# Reshaping a nanobody against a DUF4160 protein

The surface this nanobody covers consists mainly of one helix and the loop that follows it, with a further loop alongside. It belongs to the target, a DUF4160 domain-containing protein from the Terrabacteria group.

Target sequence: MPQIFRMGEYWIYFWTNENKPIEPIHVHIAKGKPSENATKVWITSAGNCLLCNNNSRIPSHTLRNIMRMVEARSGDIIQKWFTYFGEISYYC

Starting nanobody: QLQLVESGGGLVQAGGSMRLSCAASRNIRNDPMGWHRQAPGKQRELVAKIIGSTPDYADSVKGRFTISRDNTKNTVYLQMNSLKVEDTAVYYCAALDLKYRTFYWGQGTQVTVSS

The two are predicted to dock like this:
């Protein structure tokens, strides 16, 4: 499970062993540790974020700031995703 | 738009060797590239990838297959040695255009390994 970066207490990551079939590129956001109820965000082909769900109930202002950082790092995330899966599709 | 055209597939006896080529329609420099394969009745699987000059391989082909690129020819190769019947599949070239975040597949080339 690659950890991409941290923002305060939040980890931004994706699972490498639970994408079967491989989903469109996304990241999870969790406070403290990775969890099954993590917030999920799609990475778009334009390099933006689209919120899938906020299941871990991250406060709105914090979530917006994390999503801006994900957008800023979208190139790195895309390349790391390719490193594990060898292919990429986009939700939008 | 990037086009990828695979070539070099065919029939080969087990234990033999074969080289696949994937010609890109434009400069592929350091773009991540890869080879996937799909055997009849199976899901497509990653075989090998190269990011910059750094290769990586699926466990099932390590030590037998080599991915390389020649940027002067805009071509990525898969050298396949010590071929086994289970290597029989359609092999697909793939590329990630990092600049435009666009992922491309080739049309595939058949590799058949006979015993």
């Amino acid at each position: 499970m690659p950890q991409i970066f941290r923002m305060g207490e939040y980890w931004i990551y994706f699972w490498t062993n639970e994408n079967k079939p491989i989903e469109p590129i996304h990241v999870h956001i969790a406070k403290g540790k990775p969890s099954e109820n993590a917030t999920k965000v799609w990475i778009t082909s334009a390099g933006n974020c689209l919120l899938c769900n906020n299941n871990s109930r991250i406060p709105s202002h914090t979530l917006r700031n994390i999503m801006r950082m994900v957008e800023a790092r979208s190139g790195d995330i895309i390349q790391k995703w390719f490193t594990y899966f060898g292919e990429i599709s986009y939700y939008c | 738009q990037l086009q990828l055209v695979e070539s070099g597939g065919g029939l080969v006896q087990a234990g033999g060797s074969m080289r696949l080529s994937c010609a890109a329609s434009r400069n592929i420099r350091n773009d991540p590239m890869g080879w996937h394969r799909q055997a009849p009745g199976k899901q497509r699987e990653l075989v090998a990838k190269i990011i910059g000059s750094t290769p990586d391989y699926a466990d099932s082909v390590k030590g037998r297959f080599t991915i390389s690129r020649d940027n002067t020819k805009n071509t990525v190769y898969l050298q396949m040695n010590s071929l086994k019947v289970e290597d029989t599949a359609v092999y697909y070239c793939a590329a990630l255009d990092l600049k435009y975040r666009t992922f491309y597949w080739g049309q595939g080339t058949q590799v058949t390994v006979s015993s």

All structures and binding effects here come from computation rather than experiment. Numbering runs sequentially along each chain, without an antibody scheme. Every replacement is made in the nanobody, and each variant is compared with the parent sequence, the best design up to that point.

## Variant 1: Ile51 to Val

Changing Ile51 to Val in CDR2 is predicted to be tolerated but brings no gain, so Ile stays. Isoleucine rests against Phe82 and Thr83 of the target helix. The shorter valine keeps Phe82 and trades Thr83 for target Gln79, apparently an even exchange.

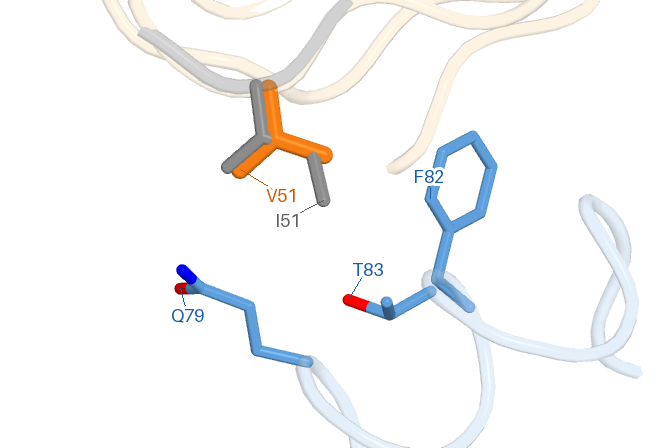
Ile51 to Val beside target Gln79, Phe82 and Thr83, with the old side chain gray, the new one orange and target residues blue. The close-ups each come from a single predicted structure, whose polar contacts are dashed; the text counts only contacts that most of the models share.

## Variant 2: Lys49 to Met, Leu96 to Val

With Lys49 to Met in CDR2 and Leu96 to Val in CDR3, predicted affinity decreases. Lys49 lies against target Phe82 and Thr83 and hydrogen-bonds to the latter's backbone, while Leu96 meets target Ile78, Phe82 and Ile88. Valine may fall short of that hydrophobic patch, but the variant cannot be placed reliably, and either replacement could be responsible.

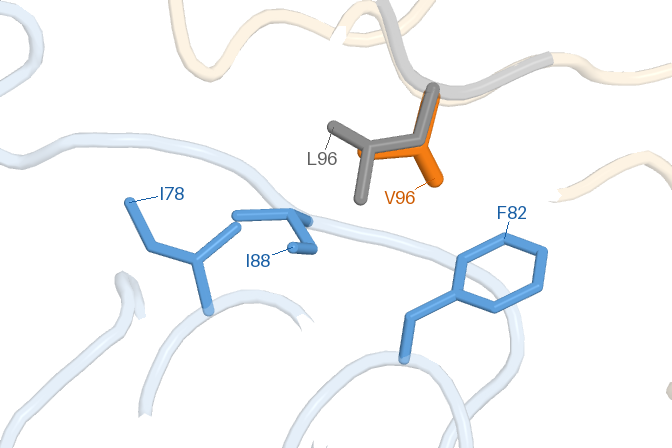
Leu96 to Val, overlaid on the parent's pose, with target Ile78, Phe82 and Ile88.

## Variant 3: Arg101 to Ser

Arg101 to Ser in CDR3 ranks far worse. Arginine stretches across target Gly47 and Ile78, hydrogen-bonds to target Ser74, and bonds through its own backbone to target Tyr90. Serine probably lacks the reach to span this surface, though its contacts remain uncertain.

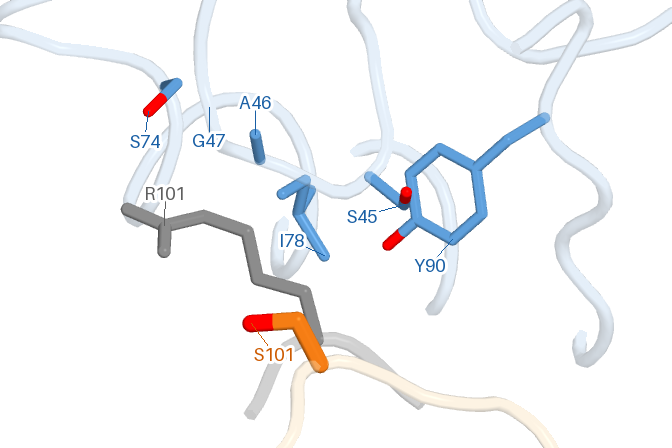
Arg101 to Ser, overlaid on the parent's pose, with target Gly47, Ser74, Ile78 and Tyr90.

## Variant 4: Arg101 to Lys

Predicted affinity is lower with Arg101 to Lys, and no dependable binding arrangement emerges. Lysine keeps the positive charge and much of the length, which suggests that the site also favors arginine's flat guanidinium group and its spread of hydrogen-bond donors.

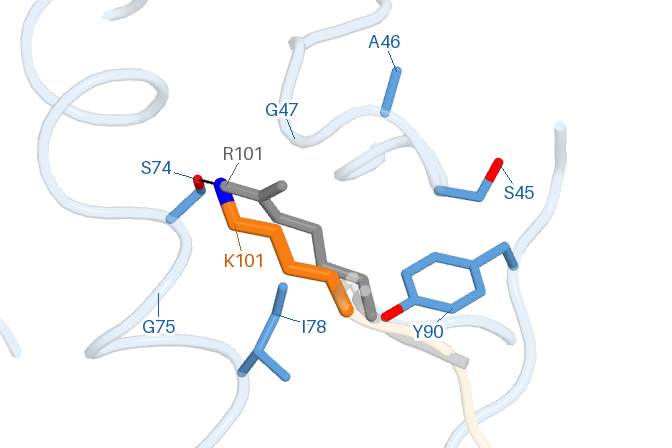
Arg101 to Lys near target Gly47, Ser74, Ile78 and Tyr90.

## Variant 5: Pro32 to Lys, Phe103 to Leu

Together, Pro32 to Lys in CDR1 and Phe103 to Leu in CDR3 are predicted to be severely damaging. Both original residues touch target Phe82, and Phe103 also covers target Gly86 and Glu87. Adding a charge or removing a ring could disturb this cluster, but the modelled complex is too uncertain to say which.

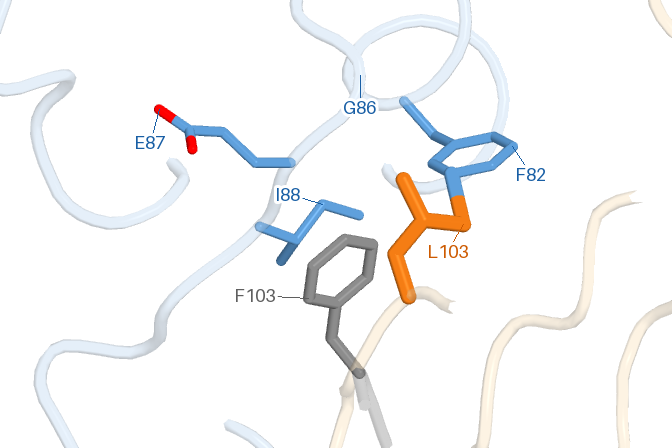
Phe103 to Leu with target Phe82, Gly86, Glu87 and Ile88.

## Variant 6: Lys49 to Leu

Lys49 to Leu is predicted to be advantageous, and this variant becomes the parent sequence. Leucine gives up the hydrogen bond to target Thr83, still touches that residue and Phe82, and adds target Gly86. Elsewhere, binder Arg101 gains contact with target Ala46, including a bond to its backbone, while binder Ile51 leaves Phe82. Avoiding a partly buried charge plausibly outweighs the lost bond.

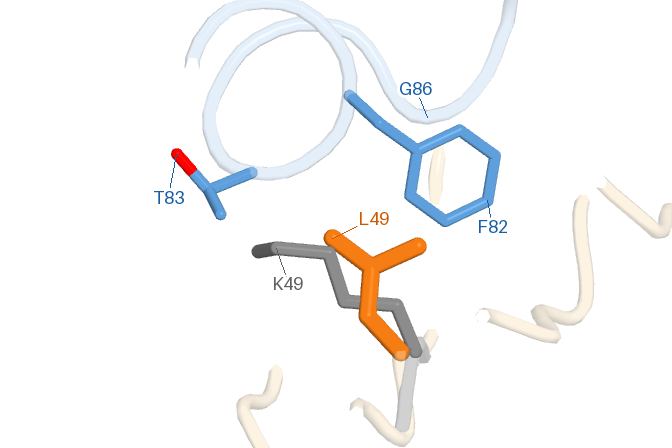
Lys49 to Leu with target Phe82, Thr83 and Gly86.

## Variant 7: Ile51 to Ser, Arg101 to Thr

The combination of Ile51 to Ser and Arg101 to Thr ranks lower. In the parent sequence, Ile51 touches target Thr83, and Arg101 now hydrogen-bonds to the backbone of target Ser45 and Ala46. Short polar side chains would probably lose these contacts, but the new geometry is unresolved and the two effects cannot be separated.

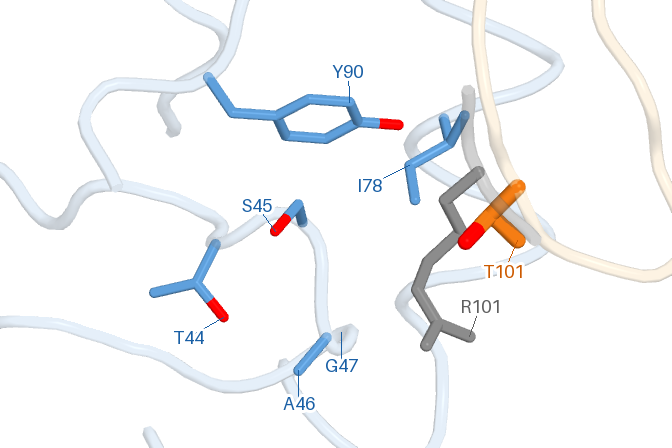
Arg101 to Thr near target Ser45, Ala46, Gly47, Ile78 and Tyr90.

## Variant 8: Leu96 to Asp, Leu98 to Asp

Predicted affinity decreases sharply with Leu96 to Asp and Leu98 to Asp. In CDR3, Leu96 covers the target's hydrophobic patch and Leu98 leans on target Gln79. The variant has no trustworthy placement, perhaps because carboxylates here would shed water without finding a positive partner.

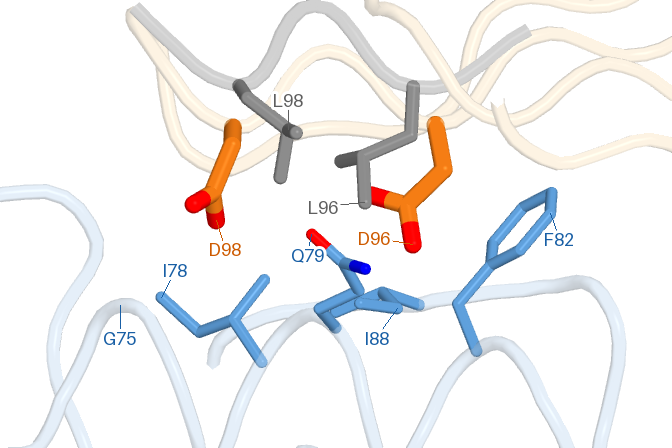
Leu96 to Asp and Leu98 to Asp, overlaid on the parent's pose, with target Ile78, Gln79, Phe82 and Ile88.

## Variant 9: Leu49 to Ile

With Leu49 to Ile, predicted affinity increases, and the replacement is carried forward. Isoleucine keeps target Phe82 and Thr83 but no longer reaches Gly86. The contacts do not explain the gain, although branching nearer the backbone may fit the helix better.

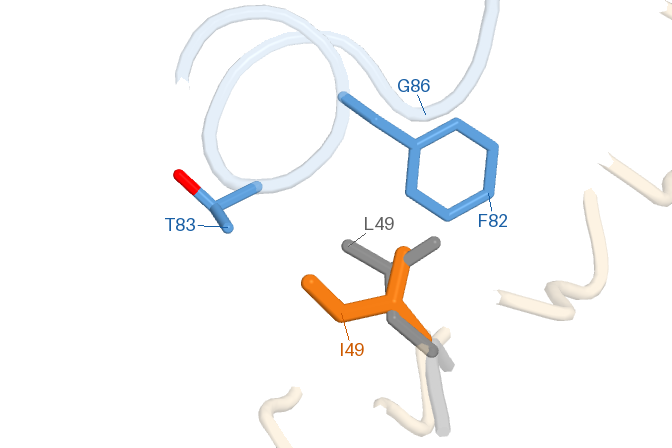
Leu49 to Ile with target Phe82, Thr83 and Gly86.

## Variant 10: Ile51 to Val

Made alongside Ile49, Ile51 to Val ranks about level with the parent sequence and is not kept. Isoleucine here touches target Gln79 and Thr83, whereas valine retains only Gln79. The contact between position 51 and Thr83 seems to contribute little.

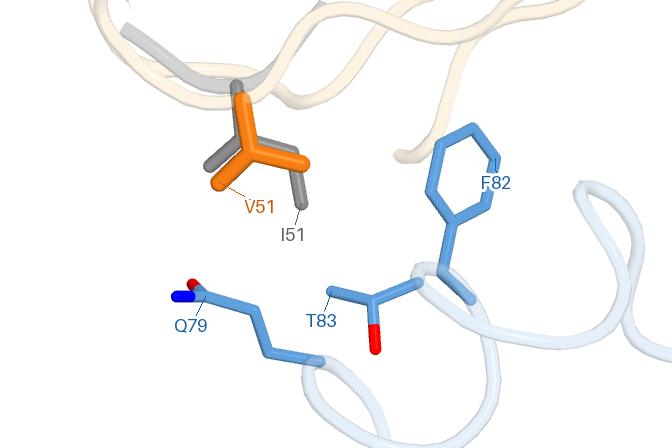
Ile51 to Val with target Gln79, Phe82 and Thr83.

## Variant 11: Arg101 to Ile

Arg101 to Ile is predicted to be strongly damaging. An isoleucine side chain cannot donate the hydrogen bonds that arginine makes to the backbone of target Ser45 and Ala46. Its placement is uncertain, but hydrophobic contact alone appears insufficient here.

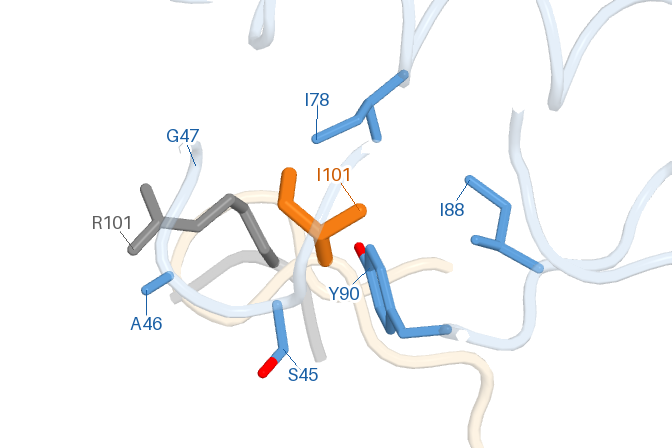
Arg101 to Ile, overlaid on the parent's pose, with target Ser45, Ala46, Gly47 and Ile78.

## Variant 12: Leu96 to Tyr

The variant carrying Leu96 to Tyr ranks far lower. Leucine nestles among target Ile78, Phe82 and Ile88. Tyrosine yields no reliable complex, possibly because its ring crowds the patch or its hydroxyl lacks a partner.

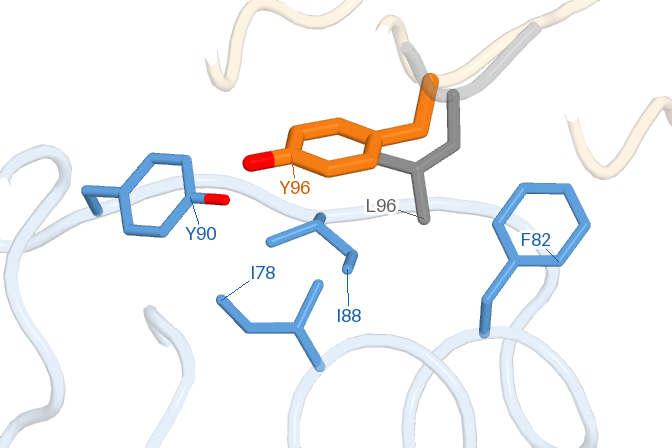
Leu96 to Tyr, overlaid on the parent's pose, with target Ile78, Phe82, Ile88 and Tyr90.

## Variant 13: Pro32 to Asn, Thr102 to Lys

Predicted affinity is higher with Pro32 to Asn and Thr102 to Lys, and both enter the parent sequence. Asparagine preserves proline's contact with target Phe82 and adds a hydrogen bond to target Gln79. Position 102 in CDR3 makes no lasting target contact before or after.

Elsewhere, binder Gln43 reaches target Lys20, binder Leu98 gains target Ile78, and binder Ile51 shifts from target Thr83 to Phe82. The new hydrogen bond is a plausible contributor, but neither replacement is tested alone.

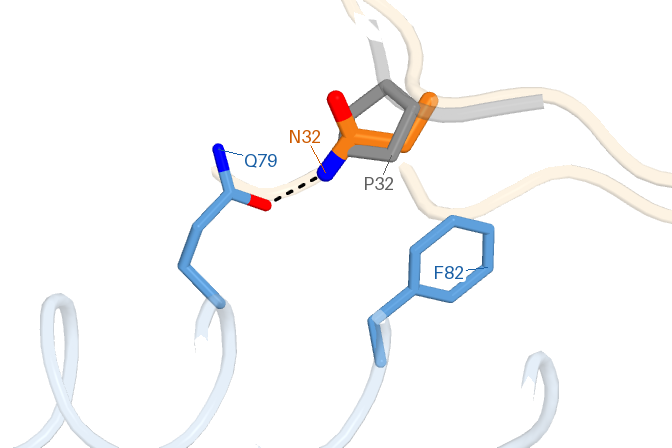
Pro32 to Asn with target Gln79 and Phe82.

## Variant 14: Met33 to Leu

In CDR1, Met33 to Leu leaves predicted affinity about the same, so Met remains. Both hydrophobic residues only graze target Phe82, which probably leaves little to gain or lose.

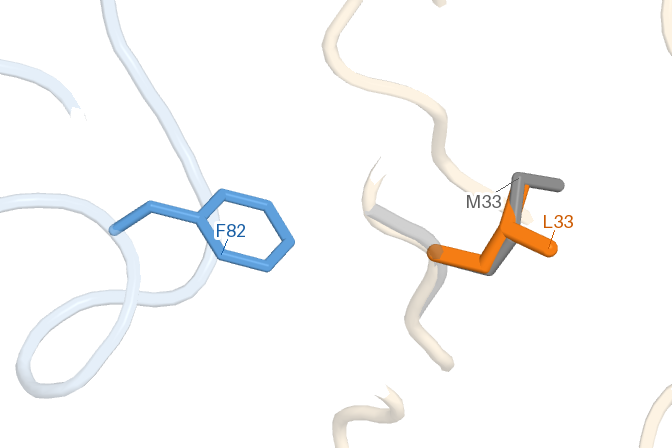
Met33 to Leu near target Phe82.

## Variant 15: Ser53 to Asp

Ser53 to Asp in CDR2 is predicted to be tolerated, with no advantage, and is not adopted. Neither residue engages the target consistently, so the added charge can presumably stay in water.

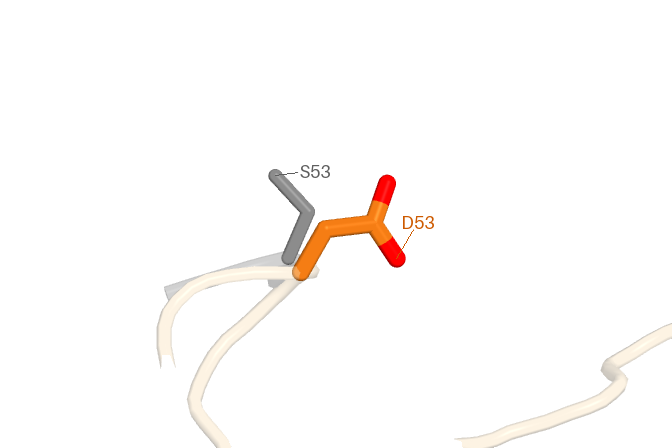
Ser53 to Asp, with no target residue near enough to draw.

## Variant 16: Gly34 to Arg, Tyr100 to Lys

Pairing Gly34 to Arg in CDR1 with Tyr100 to Lys in CDR3 gives much lower predicted affinity. Gly34 just brushes target Phe82, as Tyr100 does target Ser45. Arginine may not fit the space that glycine occupies, but the complex is poorly defined and the lysine could also contribute.

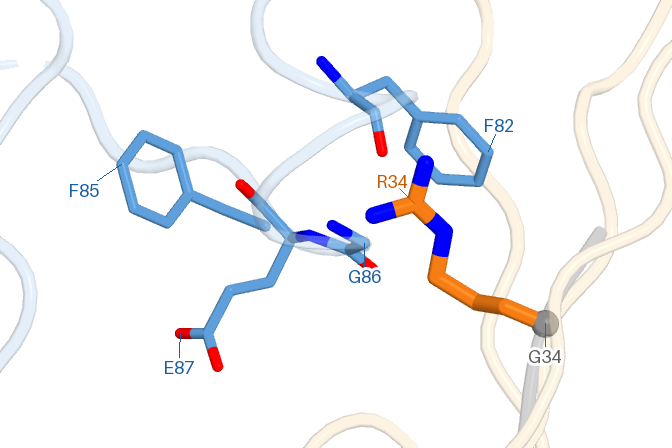
Gly34 to Arg, overlaid on the parent's pose, with target Phe82, Phe85, Gly86 and Glu87.

## Variant 17: Leu96 to Phe

Leu96 to Phe ranks much worse. No convincing arrangement replaces leucine's fit against target Ile78, Phe82 and Ile88. Because phenylalanine lacks tyrosine's hydroxyl, ring size and shape are the likelier problem for both aromatics.

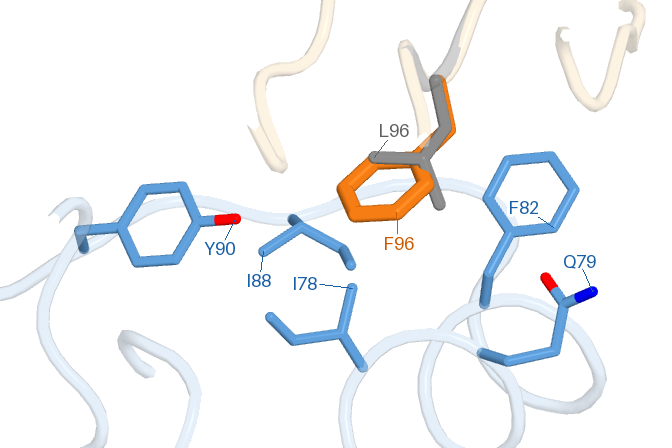
Leu96 to Phe, overlaid on the parent's pose, with target Ile78, Phe82 and Ile88.

## Variant 18: Tyr100 to Asp

On its own, Tyr100 to Asp is predicted to be damaging. Either residue only skims target Ser45, but binder Leu98 loses target Ile78 and Gln79, and binder Gln43 loses target Lys20. Tyrosine may therefore matter indirectly, by helping to position CDR3.

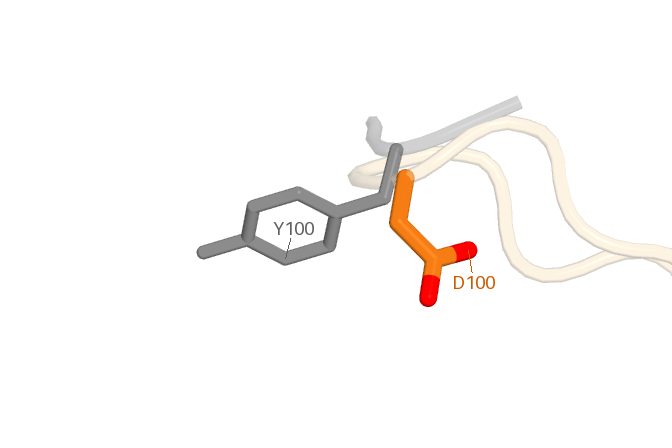
Tyr100 to Asp, with no target residue close enough to show.

## Variant 19: Asn32 to Val, Phe103 to Leu

Predicted affinity decreases greatly with Asn32 to Val and Phe103 to Leu. Valine cannot reproduce asparagine's hydrogen bond to target Gln79, and leucine removes the ring lying over target Phe82, Gly86 and Glu87. The new contacts are uncertain. Both variants containing Leu103 fare very poorly, which casts suspicion on that replacement without isolating it.

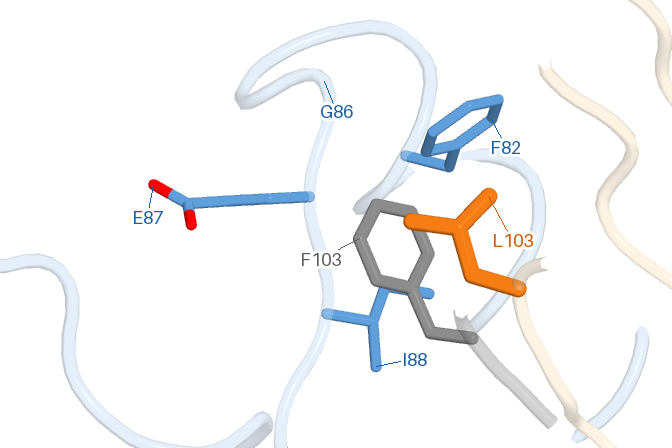
Phe103 to Leu beside target Phe82, Gly86, Glu87 and Ile88.

## What this target wants from a binder

The best design is variant 13, which carries Pro32 to Asn, Lys49 to Ile and Thr102 to Lys relative to the start. It ranks far better than the starting nanobody, and its interface is predicted with confidence.

Final sequence: QLQLVESGGGLVQAGGSMRLSCAASRNIRNDNMGWHRQAPGKQRELVAIIIGSTPDYADSVKGRFTISRDNTKNTVYLQMNSLKVEDTAVYYCAALDLKYRKFYWGQGTQVTVSS

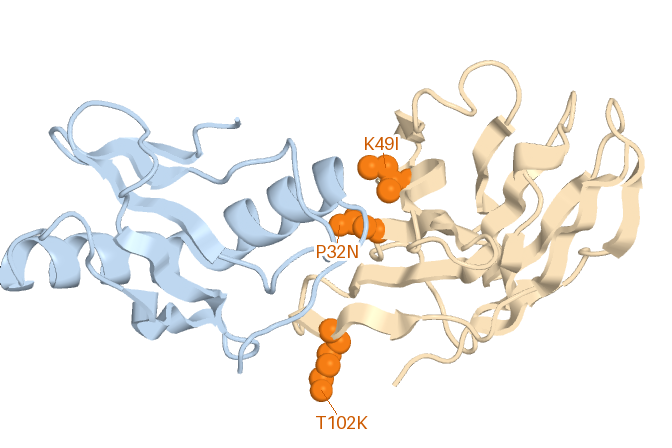
The final complex, with the target pale blue, the binder pale orange and side chains that differ from the start as orange spheres.

The predictions favor a close, largely hydrophobic fit around target Phe82. On the binder, that means leucine at 96, isoleucine ahead of leucine and lysine at 49, and probably phenylalanine at 103. Position 51 accepts isoleucine or valine. Asn32, bonded to target Gln79, is favored in combination with Lys102.

At binder position 101, arginine outranks every alternative tried, probably because it can lie across target Ile78 while bonding to the backbone of target Ser45 and Ala46. The binder's framework residues His36, Arg44, Leu46 and Trp105 cover the target loop around Gly86, with a salt bridge from Arg44 to target Glu87, although no variant tests them.

The predictions argue against aromatic rings at 96, paired aspartates at 96 and 98, aspartate at 100, and Arg34 combined with Lys100. The replacements tried at the peripheral positions 33 and 53 are expected to make little difference.